A protein surface that mixes charged and hydrophobic side chains poses a double problem: a binder must cover the nonpolar groups closely while leaving the charges either paired or in water. The site considered here, formed by helices and a loop, belongs to a microcin J25-processing protein McjB C-terminal domain-containing protein from Pseudomonadota, and the binder is a nanobody. All structures and binding effects described are computed, and only experiments could confirm them.

Target sequence: MDINAIILKAKLGRTRKDAQVDTCSVFAAALYDFLIDRGIPTKMVTAVKQGLGAWAHSVVEVDGQYYDSLGEFSISIYRERARIHPSVNTDIAYVPDSRAECFEEEFIEMYNFYLRMLNKAAA

Starting nanobody: QVQLQESGGGLVQTGGSLRLSCKASGRPSSIHAMAWSRQAPGKQREFVASIYWRNGETYYSGSVKGRFTVSRDNAKETVYLQMNDLKPEDSAVYYCAAFTFEYVDGEKEAKLYWGRGTQVTVSS

This is the structural model for those sequences.
Amino acid sequence: MDINAIILKAKLGRTRKDAQVDTCSVFAAALYDFLIDRGIPTKMVTAVKQGLGAWAHSVVEVDGQYYDSLGEFSISIYRERARIHPSVNTDIAYVPDSRAECFEEEFIEMYNFYLRMLNKAAA
Amino acid sequence: QVQLQESGGGLVQTGGSLRLSCKASGRPSSIHAMAWSRQAPGKQREFVASIYWRNGETYYSGSVKGRFTVSRDNAKETVYLQMNDLKPEDSAVYYCAAFTFEYVDGEKEAKLYWGRGTQVTVSS
Repeated sequence: MDINAIILKAKLGRTRKDAQVDTCSVFAAALYDFLIDRGIPTKMVTAVKQGLGAWAHSVVEVDGQYYDSLGEFSISIYRERARIHPSVNTDIAYVPDSRAECFEEEFIEMYNFYLRMLNKAAA
Repeated sequence: QVQLQESGGGLVQTGGSLRLSCKASGRPSSIHAMAWSRQAPGKQREFVASIYWRNGETYYSGSVKGRFTVSRDNAKETVYLQMNDLKPEDSAVYYCAAFTFEYVDGEKEAKLYWGRGTQVTVSS
């Protein structure tokens, strides 16, 4: 299965950018369940950046590779996306994700949308 | 549909223990995961612990990790929350939730079901 291609084929429309920030954990949960349903060993993790402009971002890990709503995710890809100056260090660690947002009523509709679009992209 | 019934709440002193139970009925075979959340007066509901049916993996909020344990019975109809070393801050209504996969008009959809809650009160 080409996970990157499926993510990019999924018709997320404007929500693709939302899934980079506010709903990243919801997209990651949908992607996780989509892959588990297909027998692919998968983990949800939180990428944590320390320092100036600190953040947390939910992603999926499969066999040492990370994925988000824009496909493959890595420190180098993050640095390209954020236009980080070459002299600035980036410190990202990966920690287990609790999936807490999956149990929030306000996110269940978005979860179903992401899961549906992933399923359609794989058909 | 899935129906959830919590039990085991009550009054306990600081440092004490309680065990909550949540029994699922209706269509429990549709359950993918179950969780415990809690809500204290004047606060938002917060996640406590979850357990996934497929692999048995468990997750905990930082505030309860090491003190609380979520588990399930062999029939996968009941989930438990063992709460040890209870503190006044743990006083809340504890809600059980079930995350299910169901087919609606031929499409797989996730659904979220909640129990009515059980009160836990930890006294000084």

Residues are numbered sequentially along each chain, not by an antibody scheme. In the starting model, nanobody residues A33, A35, S50, F99 and L112 surround the target's F103. The nanobody's CDR2 lies against target residues D97 to R99, while its CDR3 reaches I108, Y111 and N112 on a target helix. Each mutant is made from the current lead and compared with it, beginning with this design.

The mutation Y59→L, in CDR2, is predicted to weaken binding. The tyrosine rests against the target's D97 and S98, whereas the leucine mutant cannot be placed reliably on the target. A branched side chain may suit this stretch of loop poorly, but there are no new contacts against which to check that idea.

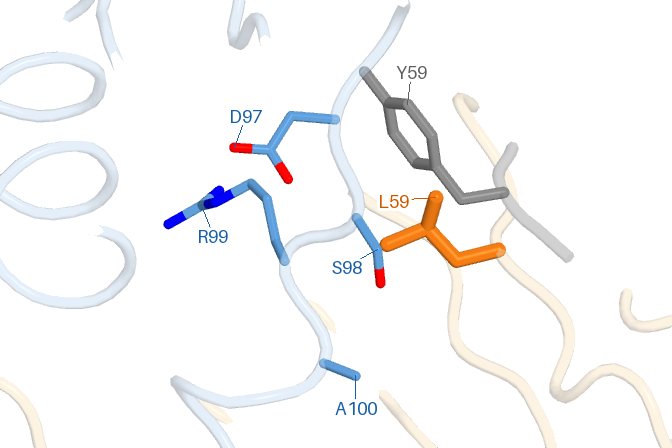
Y59→L near target residues D97, S98 and R99, with the old side chain in gray, the new one in orange and the target's residues in blue. Here and below, any dashes link polar atoms that lie close in one sampled model; the description keeps to bonds found in a majority of the models.

With F99→Y, in CDR3, the modelled interface deteriorates. The phenylalanine lies among the target's F103, I108 and Y111, and adding a hydroxyl leaves the binding arrangement uncertain. A plausible cause is the cost of burying a polar group in hydrophobic surroundings without a hydrogen-bond partner.

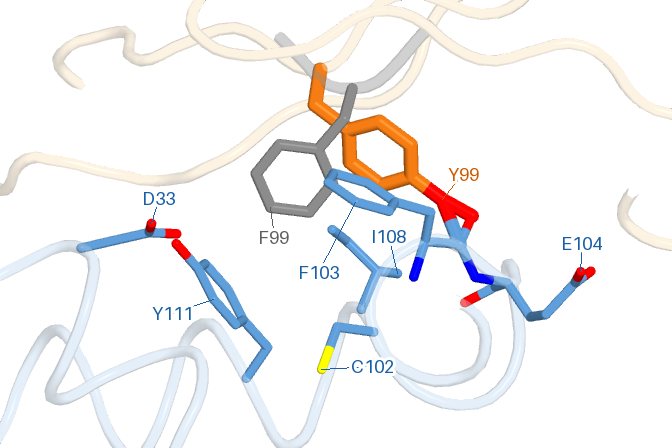
F99→Y among target residues F103, I108 and Y111.

Y52→W, in CDR2, is predicted to strengthen binding greatly, and this mutant becomes the current lead. The tyrosine lies against the target's R99 and hydrogen-bonds to it. Tryptophan gives up that bond but keeps the contact and extends to the target's C102 and F103, while nanobody F47 also meets F103. The broader ring system probably buries enough additional surface to outweigh the lost hydrogen bond.

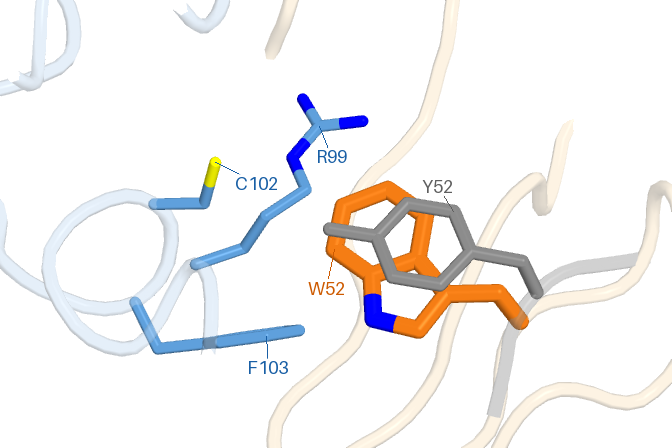
Y52→W beside target residues R99, C102 and F103.

The nearby mutation S50→G weakens predicted binding. Serine touches the target's F103, but glycine, having no side chain, makes no lasting contact with the target. The change may leave a gap beside the ring or make the nanobody's strand more flexible.

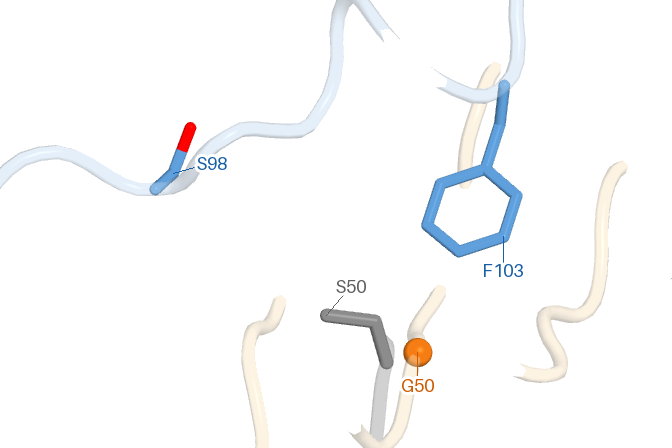
S50→G with target residues S98 and F103.

In the CDR3 mutant L112→F, the modelled interface deteriorates sharply. Leucine fits against the target's F103, E104, E105 and I108, where the loop runs into a helix, and with phenylalanine no dependable complex emerges. Both side chains are hydrophobic, so the likely difficulty is the size and rigid, flat shape of the ring.

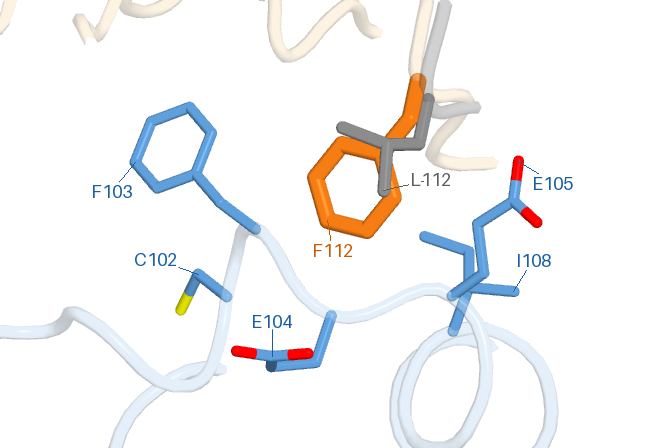
L112→F near target residues F103, E104, E105 and I108.

A97→T, at the base of CDR3, leaves predicted binding essentially unchanged and is not carried forward. Alanine only grazes the target's F103, whereas threonine sits against it. The closer contact brings no net gain, perhaps because it comes with partial burial of a hydroxyl.

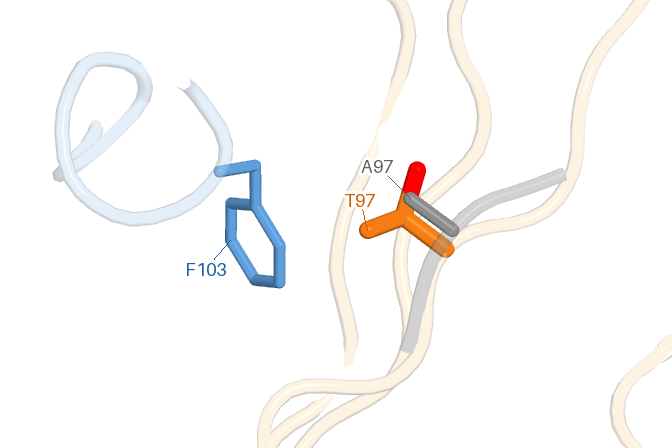
A97→T next to the target's F103.

The CDR2 mutation R54→P is predicted to weaken binding. Arginine and proline both touch the target's I36, and the mutant adds a hydrogen bond from nanobody H32 to target D33, so the contacts do not explain the loss. Proline's constraint on the backbone, or the removal of a positive charge near an acidic helix, could be responsible.

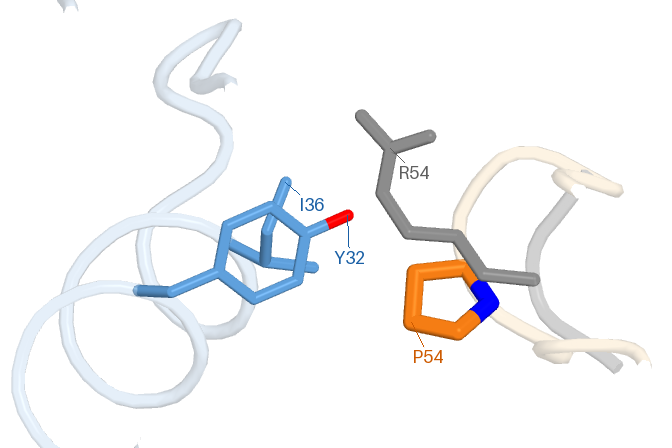
R54→P with target residues Y32 and I36.

With S50→T, the modelled interface deteriorates. Threonine keeps the serine's contact with the target's F103, but nanobody F47 loses its own contact with that ring. Taken with the glycine result, this suggests a space that serine fills well and that an extra methyl group crowds.

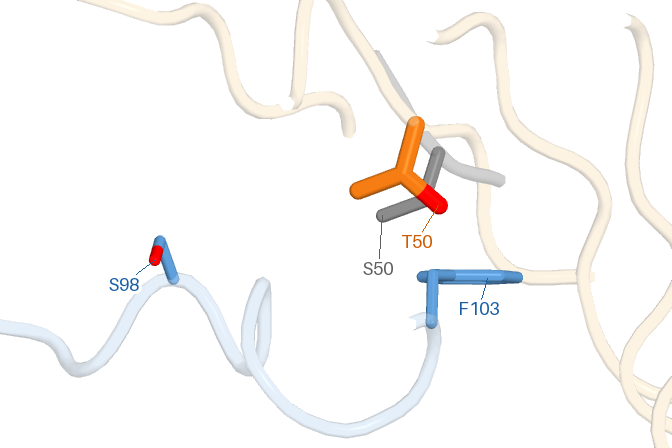
S50→T beside target residues S98 and F103.

Predicted binding weakens with F99→L. In the current lead, the phenylalanine presses against the target's C102, F103, I108 and Y111; leucine merely brushes C102, F103 and I108 and no longer reaches Y111. A new hydrogen bond from nanobody N55 to target Y32, and a contact between nanobody Y59 and target R99, do not compensate. The smaller side chain appears to underfill this hydrophobic patch.

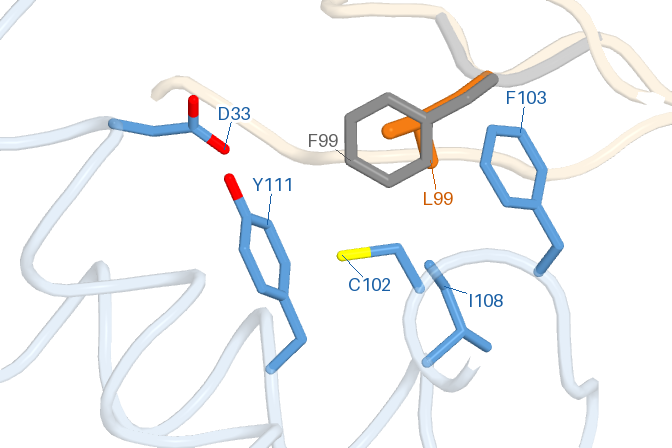
F99→L among target residues C102, F103, I108 and Y111.

Y59→A makes no appreciable difference to predicted binding, and the current lead keeps its tyrosine. Alanine retains the contact with the target's S98 and loses the one with D97. The ring thus seems dispensable in this background, which makes its loss alone an unlikely explanation for the earlier leucine result.

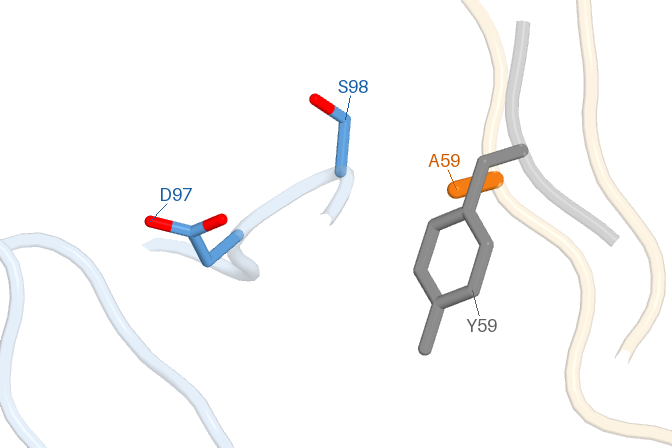
Y59→A with target residues D97 and S98.

The mutation L112→Y is predicted to weaken binding severely. Leucine's contacts with the target's F103, E104, E105 and I108 give way to a complex too uncertain to interpret. Tyrosine and phenylalanine fare alike here, which points to the aromatic ring they share more than to the hydroxyl.

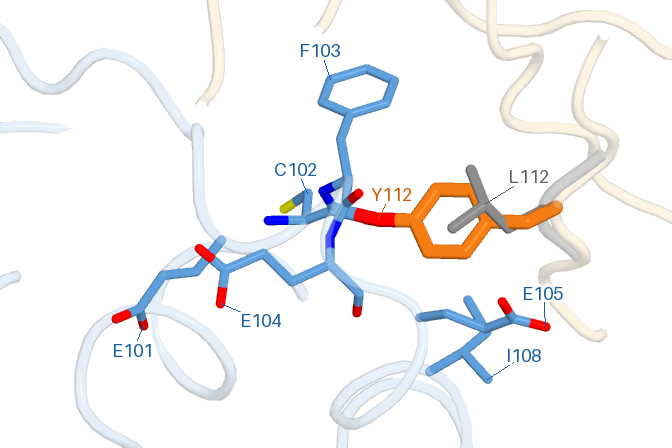
L112→Y near target residues F103, E104, E105 and I108.

With W52→S, the modelled interface deteriorates greatly. Tryptophan spans the target's R99, C102 and F103, whereas serine holds no persistent contact. Nanobody F99 also loses touch with target C102, and a hydrogen bond gained between nanobody N55 and target Y32 does not restore the balance. The position seems to need a side chain broad enough to lie across the loop.

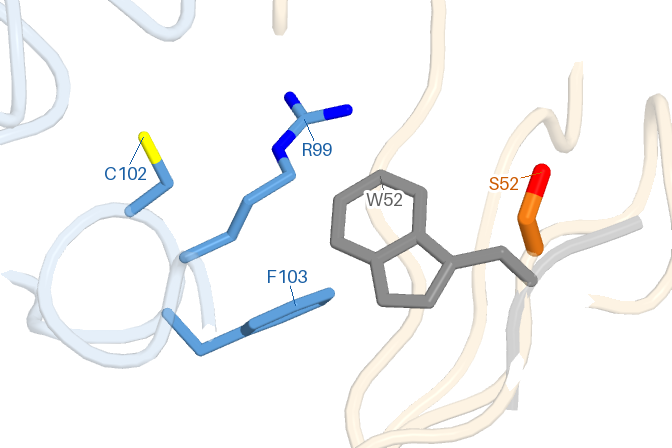
W52→S beside target residues R99, C102 and F103.

The CDR3 mutant A110→F is predicted to bind about as well as the current lead, and is not retained. Both residues touch the target's Y111 and form a backbone hydrogen bond to its N112, and phenylalanine also reaches target I108 and L115. Elsewhere, nanobody H32, Y59 and W114 gain contacts, but nanobody F99 parts from target C102, and nanobody F101 from target D33 and Y111. The added bulk apparently trades one set of interactions for another.

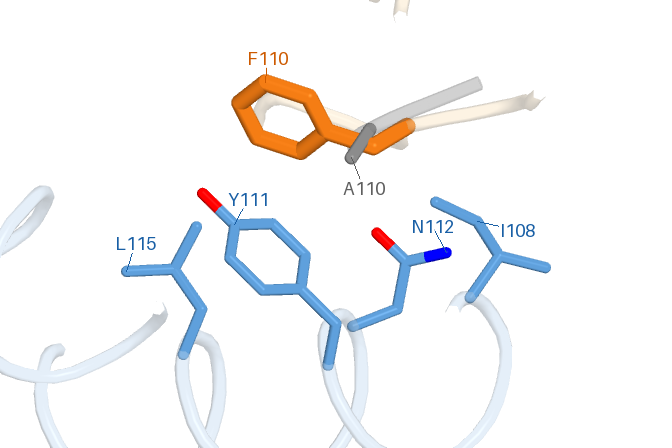
A110→F with target residues I108, Y111, N112 and L115.

F99→W is predicted to strengthen binding and joins W52 in the current lead. Tryptophan preserves the phenylalanine's contacts with the target's C102, F103, I108 and Y111 and adds F107. Meanwhile, nanobody Y59 exchanges target D97 for R99, and nanobody F101 leaves target D33. Considered alongside leucine and tyrosine, the result suggests that this patch favors a large aromatic surface without a projecting hydroxyl.

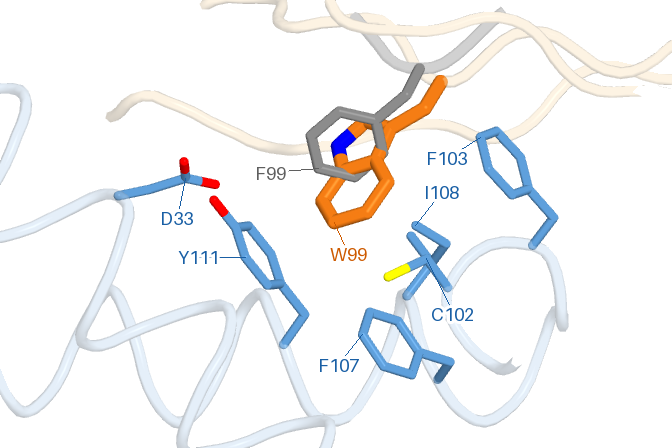
F99→W among target residues C102, F103, F107, I108 and Y111.

With A110→G, the modelled interface improves, and the glycine is carried forward. The backbone hydrogen bond to the target's N112 persists, while alanine's contacts with target I108 and Y111 disappear, as does a salt bridge between nanobody E107 and target R116. These losses do not account for a gain. Glycine may allow CDR3 a more relaxed backbone conformation, although that remains conjecture.

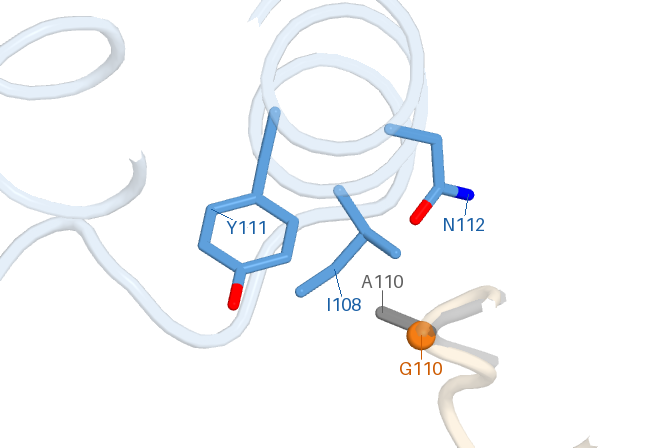
A110→G next to target residues I108, Y111 and N112.

The adjacent mutation K111→N weakens predicted binding substantially. Neither lysine nor asparagine does more than skim the target's I108, so the effect is probably indirect. Nanobody R45 loses its salt bridge with target E104, nanobody L112 loses contact with the same glutamate, and nanobody W99 separates from target F103, although nanobody F47 gains a contact there. The lysine may help hold CDR3 in a shape that positions its neighbors.

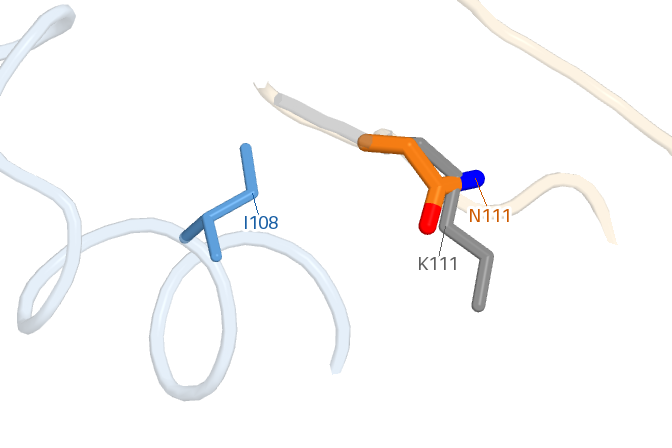
K111→N with the target's I108.

In the CDR1 mutant A33→P, the modelled interface deteriorates markedly. Alanine's methyl group lies against the target's F103, while the proline mutant yields no trustworthy binding geometry. Proline adds a ring and removes a backbone hydrogen-bond donor, either of which could distort the surface that receives F103.

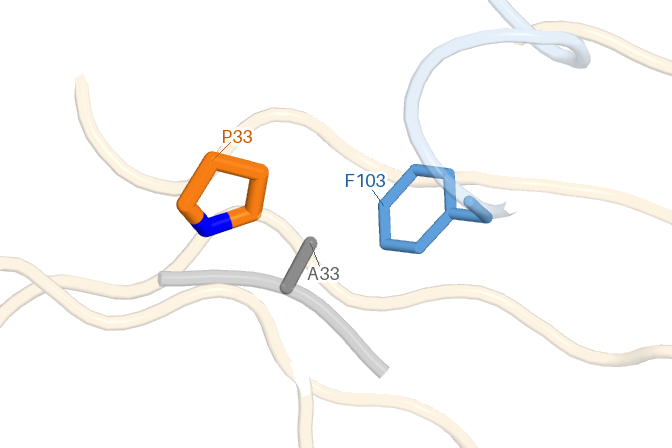
A33→P beside the target's F103.

Y59→F is predicted to weaken binding. In the current lead the tyrosine touches the target's R99, and phenylalanine touches both R99 and S98, so the contacts offer no clear cause. A simple need for the hydroxyl is also doubtful, since alanine is tolerated in an earlier background.

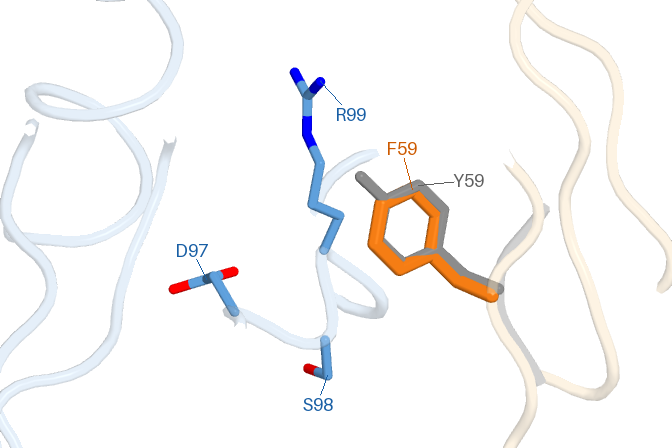
Y59→F near target residues D97, S98 and R99.

The best design overall is Y52→W/F99→W/A110→G. Its interface is modelled with confidence, and it is predicted to bind much more strongly than the starting nanobody.

Final sequence: QVQLQESGGGLVQTGGSLRLSCKASGRPSSIHAMAWSRQAPGKQREFVASIWWRNGETYYSGSVKGRFTVSRDNAKETVYLQMNDLKPEDSAVYYCAAWTFEYVDGEKEGKLYWGRGTQVTVSS

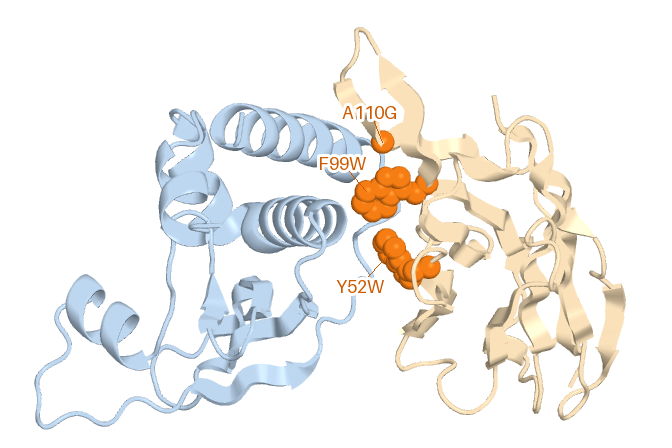
The whole final complex, with the target in pale blue, the nanobody in pale orange and the side chains changed by Y52→W/F99→W/A110→G as orange spheres.

The predictions favor a binder that encloses the target's F103 and covers the hydrophobic helix surface beside it. Tryptophan is the preferred residue among those tried at nanobody positions 52 and 99, the first lying across target R99, C102 and F103, the second extending to target F107, I108 and Y111. The nanobody's small A33, A35 and S50, together with its aliphatic L112, complete the enclosure. Around this core, the final model pairs nanobody R45 with target E104, nanobody R54 with target D33 and D37, and nanobody K108 with target D37, although no mutant isolates the value of these salt bridges. In CDR3, the predictions favor glycine at 110, with its backbone hydrogen bond to target N112, and lysine at 111.

The nanobody changes they disfavor are aromatic rings at 112, a small side chain at 52, leucine or tyrosine at 99, glycine or threonine at 50, proline at 33 or 54, asparagine at 111, and leucine or phenylalanine at 59. Extra contact at 97 or 110 brings no predicted benefit, so added bulk is best reserved for positions 52 and 99.